# Tuning a minibinder against a Staphylococcus pathogenicity island protein

The surface covered by this binder, on a pathogenicity island protein from Staphylococcus, combined exposed strand edges with neighboring helices. The strands offered backbone hydrogen bonds, while the helices presented nonpolar side chains among charged ones.

Target sequence: MDNRHLKNLIVDYIENNKGTSFVELESIFVREGYDYKGQVAFANAEYPNILYWSGWNQEAMDIIIELINDKVIDIEQCLEEVYLIDGKCLKYPLPKNNISDEKEYWIPIVFNSVKEAIK

Starting binder, 73 residues: GVIYRRGDRYIEKLENGFANIYPEEPEENPFEVVDLKNLDEIIEFLKERGLDEEDFKRSLEVLKEILEARKAQ

Backbone model:
């Protein structure tokens, strides 16, 4: 699979749909016939018990990671209801006060386009 | 990145402050994703969160606001 085309579709979607969720990206993968499902979770590096999403394979996750690394997109925390209305979420509680290192938490995020920097 | 083990999972630290997490056992789902097929399942999920009455009502209002915003497009 040529991931360049898929990356372009994802970037175009995010540019036209501020606050794109992981579920919306899954719809793009399904539409394009791309098998994204797997066992990888995306988390905070310093606090890896804080999860952003799960259930993708490494290749699919690398697409998003590369776009973030290249500063094409960035993340923003969102209300969990954004995910609930789309019918998918992580089971884990949202972090509040007293975060435990022995529990998993979910921070729902969405993606935004980082507008082209002035050349 | 640096890969280390935490419990039954492997953590791969990435640049930019994120990490990939892999299950120790390949057949396991590392973290559960919940499917909510309709409004009744969404409401049941919210009840399972253990929210007090005020927070539950607020969540329902947020859901309504999102639906209305999407219809306005």
């Amino acid at each position: 699979m040529d991931n360049r085309h898929l990356k372009n579709l994802i970037v175009d979607y995010i540019e036209n749909n501020k606050g794109t969720s992981f579920v919306e990206l899954e719809s793009i993968f399904v539409r394009e016939g791309y098998d994204y499902k797997g066992q990888v979770a995306f988390a905070n590096a310093e606090y890896p018990n804080i999860l952003y999403w799960s259930g993708w394979n490494q290749e699919a996750m690398d697409i998003i990671i590369e776009l973030i690394n290249d500063k094409v997109i960035d993340i923003e925390q969102c209300l969990e209801e954004v995910y609930l209305i789309d019918g998918k979420c992580l089971k884990y509680p949202l972090p509040k006060n007293n975060i435990s290192d022995e529990k998993e938490y979910w921070i729902p995020i969405v993606f935004n386009s980082v507008k082209e920097a002035i050349k | 990145g640096v890969i280390y083990r935490r419990g039954d999972r492997y953590i791969e630290k990435l640049e930019n402050g994120f990490a990939n997490i892999y299950p120790e056992e390949p057949e396991e789902n590392p973290f559960e994703v919940v499917d909510l097929k309709n409004l009744d399942e969404i409401i049941e999920f919210l009840k399972e969160r253990g929210l007090d009455e005020e927070d539950f009502k607020r969540s329902l209002e947020v859901l309504k606001e999102i639906l209305e915003a999407r219809k306005a497009q």

In the starting model, binder strand 3 paired with the target backbone at A41, A43 and A45. Binder strand 4 and its flanking loops paired with target G87, C89 and K91, and the binder's two helices met the target helix running from E80 to D86.

All structures and outcomes here were computed by prediction, not measured. Each design added mutations to the best sequence so far, called the template, and was compared with it.

## Design 1: L67M

Were L67M adopted, the target would be held about as tightly, by the model's prediction. Leucine in binder helix 2 rested against target I85, and the similarly sized, more flexible methionine did the same. The template kept L67.

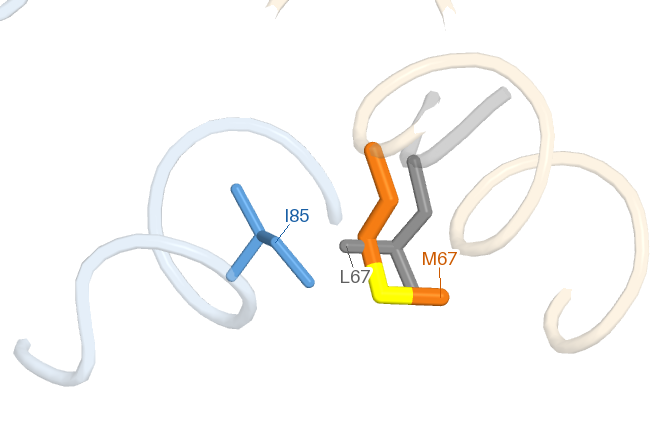
L67M beside target I85, with the old side chain gray, the new one orange and the target blue. Each close-up shows one of several predicted models, with close polar atoms joined by dashes; a bond that most other predictions lack is treated as absent in the text.

## Design 2: E28K+F31L

Modeled next was E28K+F31L, which appeared to leave binding unaffected. Binder loop position 28 lost its backbone hydrogen bond to target Q39. The smaller L31 retained target A41 and S54 but no longer reached L51, Y92 or E104. These losses did not explain the unchanged outcome, and neither mutation was kept.

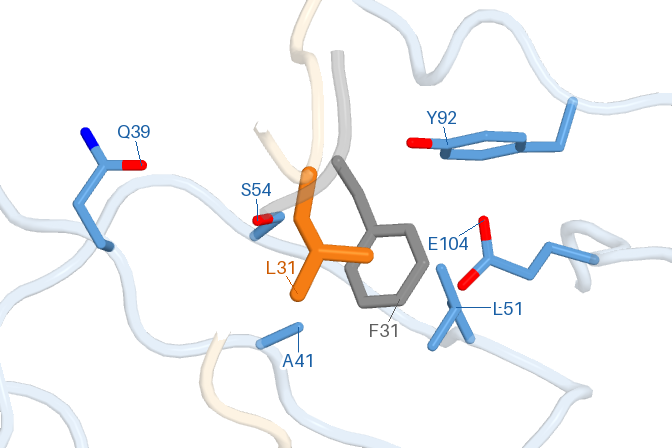
F31L with target Q39, A41, L51, S54, Y92 and E104.

## Design 3: F45A

From what the model said, F45A likely diminished binding. The phenylalanine in binder helix 1 had covered target L84 and C89, whereas alanine only grazed L84. Binder R49 also lost its hydrogen bond to the backbone of target Y92. Removing the ring probably left a nonpolar patch poorly covered, and F45 stayed.

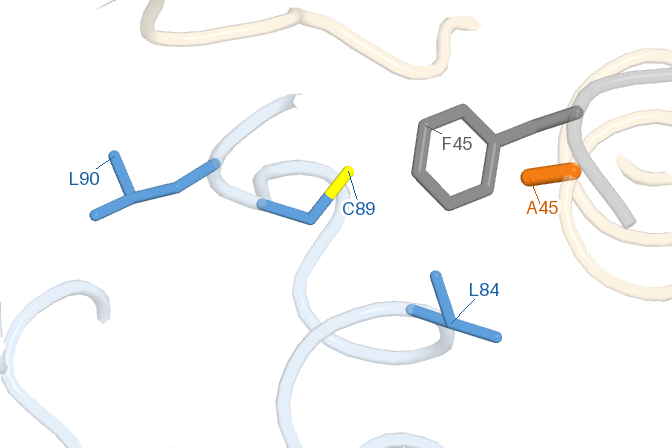
F45A with target L84, C89 and L90.

## Design 4: E25T

The E25T variant was predicted to bind no differently from the template. This binder loop glutamate had merely brushed target Q39, and threonine made no lasting contact, so there was apparently little to lose. The template was unchanged.

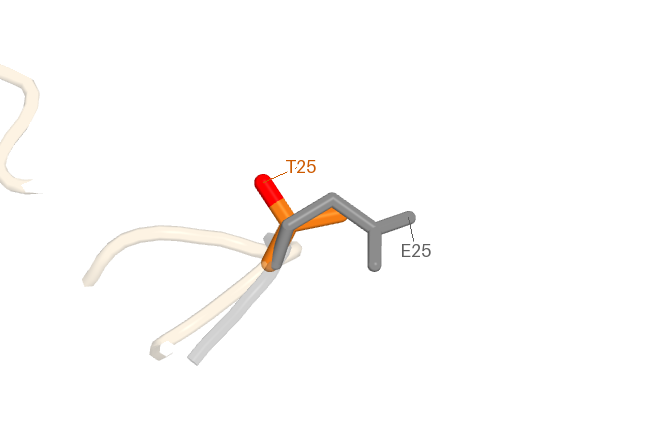
E25T, with no target residue near enough to draw.

## Design 5: D35E

With D35E adopted, the target was expected to be held more tightly. Both acidic side chains, on binder strand 4, lay against target K88. Glutamate's extra methylene may have let its charge sit more comfortably near the lysine, although no new contact appeared to confirm this. This design became the template.

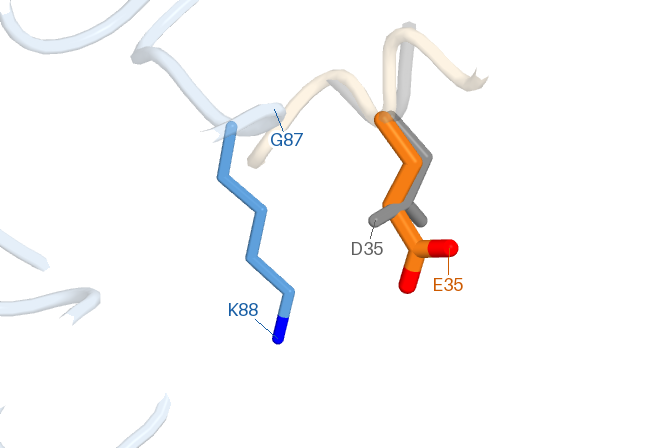
D35E with target G87 and K88.

## Design 6: I42L

When I42L was modeled, it appeared to impair binding. Either side chain in binder helix 1 touched target L84, but with leucine present, binder L36 and L46 both lost contact with that residue. Moving a side chain's branch point can disturb its neighbors without changing its size, which may have happened here. I42 was retained.

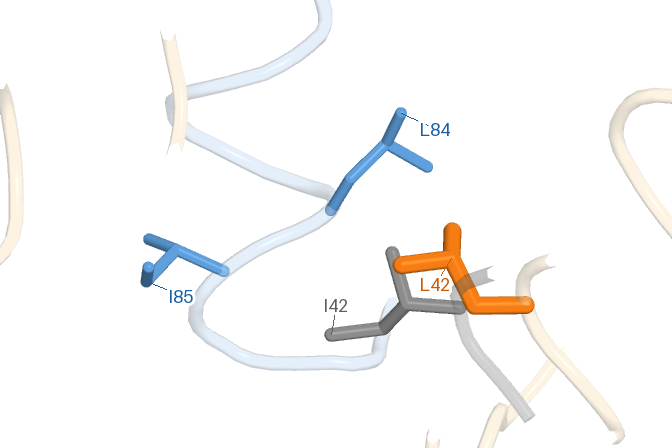
I42L with target L84 and I85.

## Design 7: N20L+E32K

According to the model, N20L+E32K likely enhanced binding. On binder strand 3, N20 had reached only target V40, while leucine also met F42, M61 and I65, a nonpolar patch well suited to it.

Binder position 32 gave up its salt bridge to target K91 but paired with that residue's backbone, and binder E48 took over the bridge. Either mutation could have supplied the gain, and both entered the template.

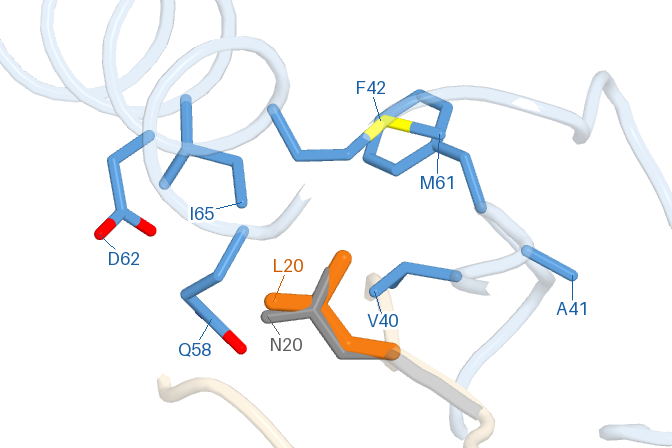
N20L among target residues including V40, F42, M61 and I65.

## Design 8: E25N+V33N

The E25N+V33N variant matched the template in predicted binding. Binder position 25 remained unengaged. On binder strand 4, asparagine lost valine's contact with target K88 but hydrogen-bonded to S54, so polar bonding may have offset lost packing. Neither mutation was carried forward.

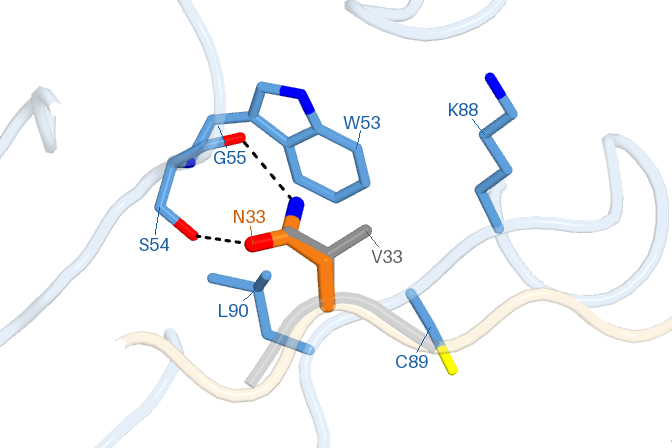
V33N among target residues including S54, K88 and L90.

## Design 9: K32E+L36R

Had K32E+L36R been adopted, the predicted hold on the target would have been far weaker. Binder L36 had nestled against target L84, G87 and C89 and paired with the G87 backbone, whereas arginine scarcely reached G87. Binder position 32 lost its backbone pairing with target K91, and binder E48 lost its salt bridge.

A charged side chain probably suited the nonpolar site at 36 poorly, though the two effects were not separated. The template stood.

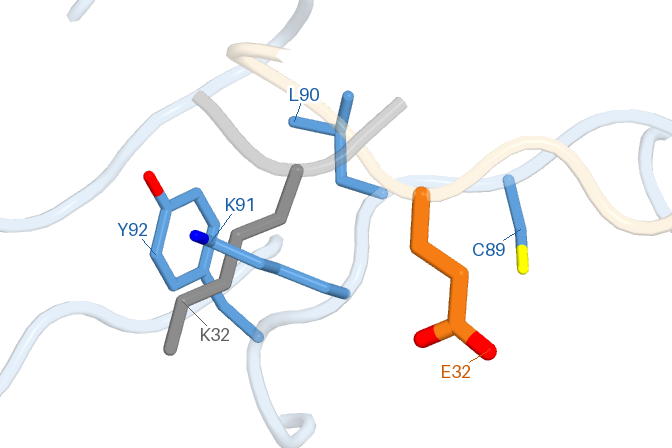
K32E with target C89, L90, K91 and Y92.

## Design 10: Y22K+I66L

Here the modeled change was Y22K+I66L, and it appeared to enhance binding. Lysine on binder strand 3 preserved a hydrogen bond to target Q58 but lost the tyrosine's packing against V40 and Q58. In binder helix 2, leucine met target E81, V82 and I85, just as isoleucine had. The contacts offered no clear reason for the gain. Both mutations joined the template.

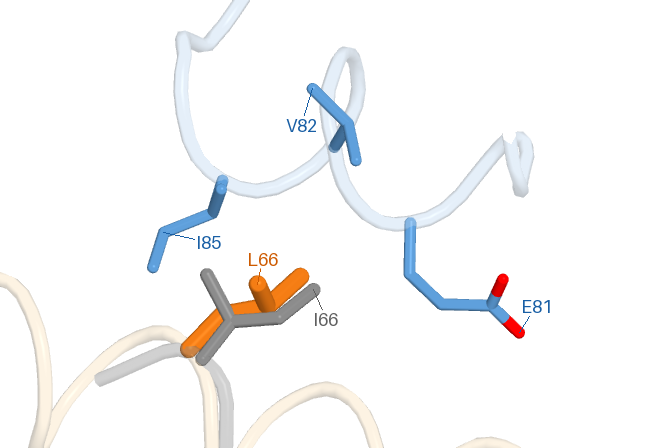
I66L with target E81, V82 and I85.

## Design 11: I21V

The model suggested that I21V likely had no effect on binding. The shorter side chain on binder strand 3 lost contact with target A43 and P48, while the backbone stayed paired with A41. That pairing may have mattered more than the extra carbon. The template kept I21.

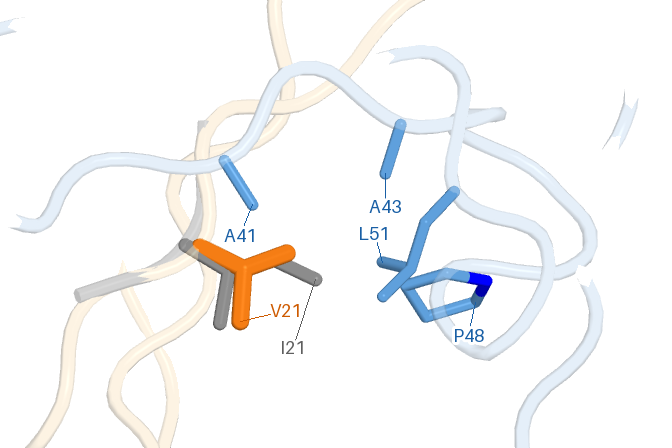
I21V with target A41, A43, P48 and L51.

## Design 12: E27H+F31L

The E27H+F31L variant was predicted to be a far weaker binder than the template. In the binder loop, position 27 kept its backbone hydrogen bond to target Q39, while position 31 kept target S54 but lost A41. The bridge from binder E48 to target K91 disappeared, and one formed between binder R9 and target E104.

F31L had been tolerated in design 2, with another partner and template, so it could not simply be blamed. Both mutations were discarded.

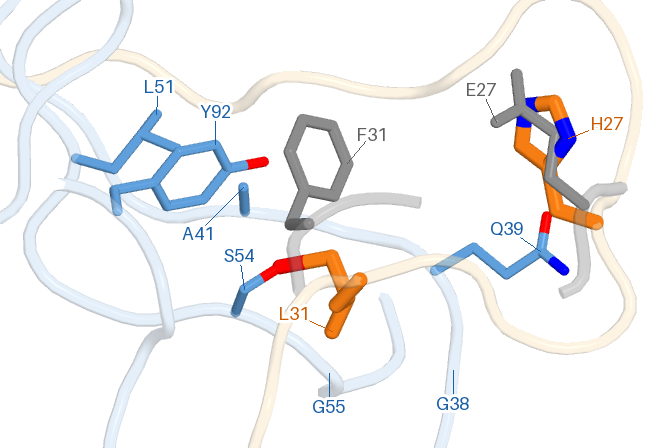
E27H+F31L among target residues including Q39, A41 and S54.

## Design 13: K32E+V33S

With K32E+V33S in place, the target was expected to be held more weakly. Binder V33 had sat against target S54, K88 and L90, but serine made only glancing contacts. Binder E32 kept the backbone pairing with target K91, yet binder E48 again lost its bridge to that lysine. Reduced packing and altered charge may both have contributed. The template was unchanged.

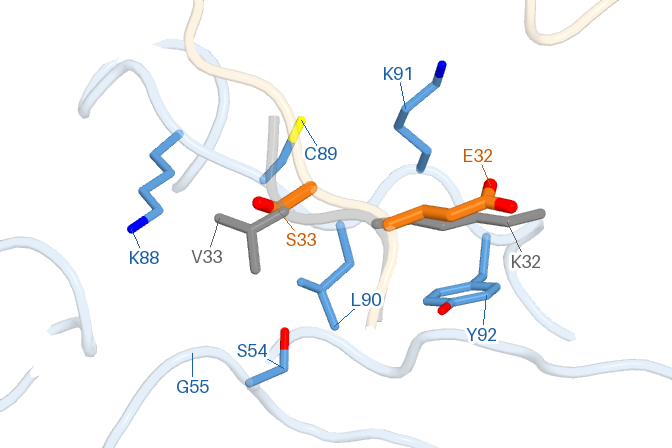
K32E+V33S among target residues including S54, K88, L90 and K91.

## Design 14: E27N

Modeling E27N appeared to leave binding unaffected. This binder loop position hydrogen-bonded to target Q39 through its backbone, which asparagine could do as well as glutamate. A salt bridge from binder R9 to target E104 appeared without evident benefit, and the mutation was not kept.

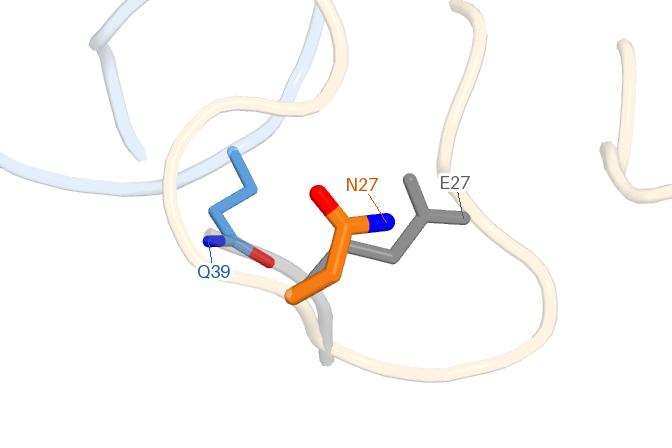
E27N beside target Q39.

## Design 15: L20F

Judging by the model, L20F likely made no difference to binding. The ring on binder strand 3 retained target V40, F42, M61 and I65 and added Q58. Leucine perhaps already covered the useful nonpolar surface, and it remained in the template.

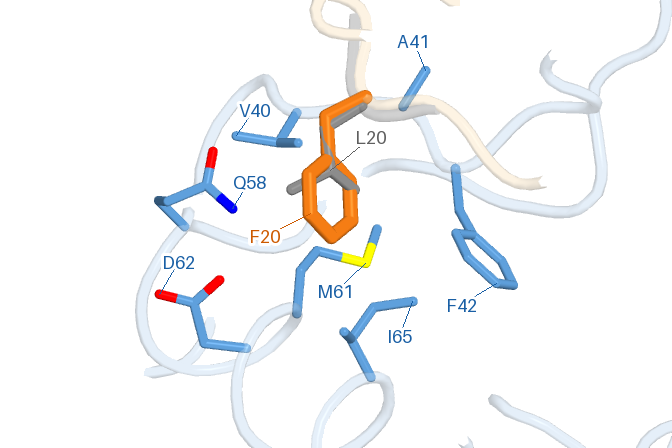
L20F among target residues including V40, F42, Q58, M61 and I65.

## Design 16: P23V+R49E

The P23V+R49E variant was computed to be a weaker binder than the template. R49 in binder helix 1 had formed a salt bridge with target E80, hydrogen-bonded to the Y92 backbone and leaned on L94. Glutamate lost all of these, plausibly because E80 repelled it. Valine at binder position 23 also loosened proline's contact with target Q39, so the cost may have been shared. Neither was kept.

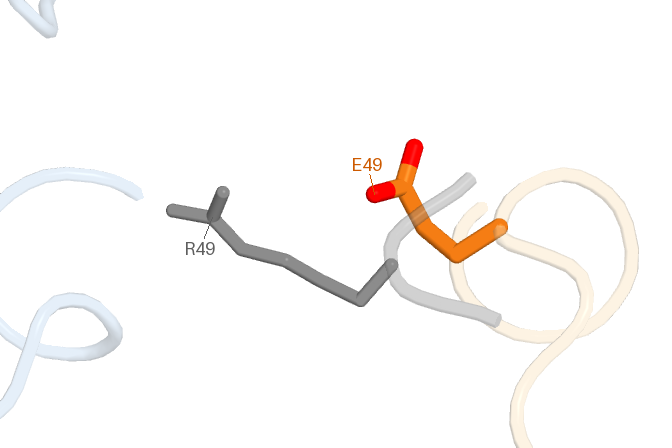
R49E, with the old binder overlaid on the new pose and no target residue near enough to draw.

## Design 17: F31Y+I42L

Were F31Y+I42L adopted, the target would be held far more weakly, the model predicted. Tyrosine in the binder loop kept target A41 and S54 and added L51. Binder L42 still touched target L84, but binder L36 lost that contact, as in design 6. That earlier result implicated I42L, although the larger drop could have reflected the tyrosine or the changed template. Both were rejected.

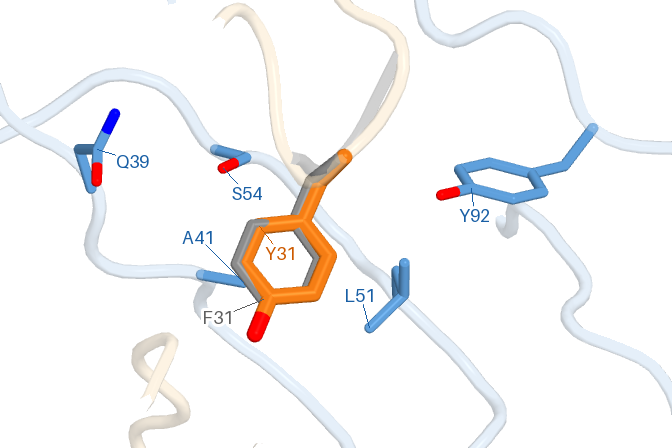
F31Y with target Q39, A41, L51, S54 and Y92.

## The final design

The best design was design 10, which carried N20L+Y22K+E32K+D35E+I66L. It was predicted to bind far better than the starting binder, and its interface was modeled with confidence.

Final sequence: GVIYRRGDRYIEKLENGFALIKPEEPEENPFKVVELKNLDEIIEFLKERGLDEEDFKRSLEVLKELLEARKAQ

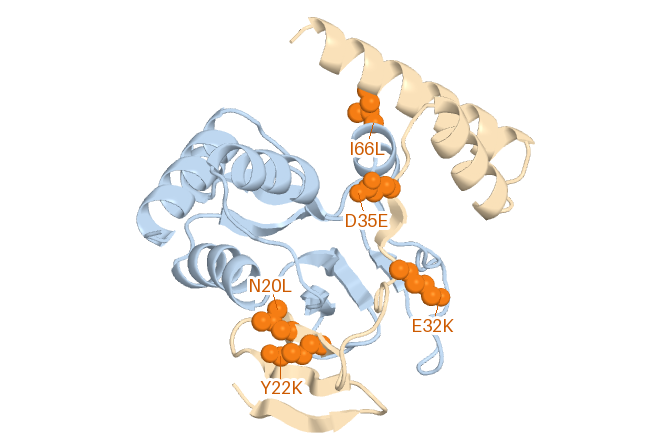
The final complex, with the target pale blue, the binder pale orange and the side chains that differ from the start as orange spheres.

## What this target wanted from a binder

The predictions favored backbone pairing along both target strand edges: binder G17, A19 and I21 against target A45, A43 and A41, and binder K32, V34 and L36 against target K91, C89 and G87.

They also favored closely fitted nonpolar side chains, with binder L36, I42, F45 and L46 gathered around target L84. At binder position 20, leucine or phenylalanine suited the patch of target V40, F42, M61 and I65. Binder F18 made extensive contacts nearby but was never varied.

The preferred charges placed binder E35 near target K88, E48 near target K91 and R49 near target E80. Binder L20, K22, K32 and L66 all arrived in paired mutations, so their individual value remained uncertain.

The clearest changes to avoid were shrinking binder F45 to alanine and replacing I42 with leucine. Pairs containing L36R, V33S, K32E, P23V or R49E also lowered predicted binding, and phenylalanine remained the safest choice at 31. By contrast, the single mutations I21V, E25T, E27N and L67M were tolerated but brought no predicted gain.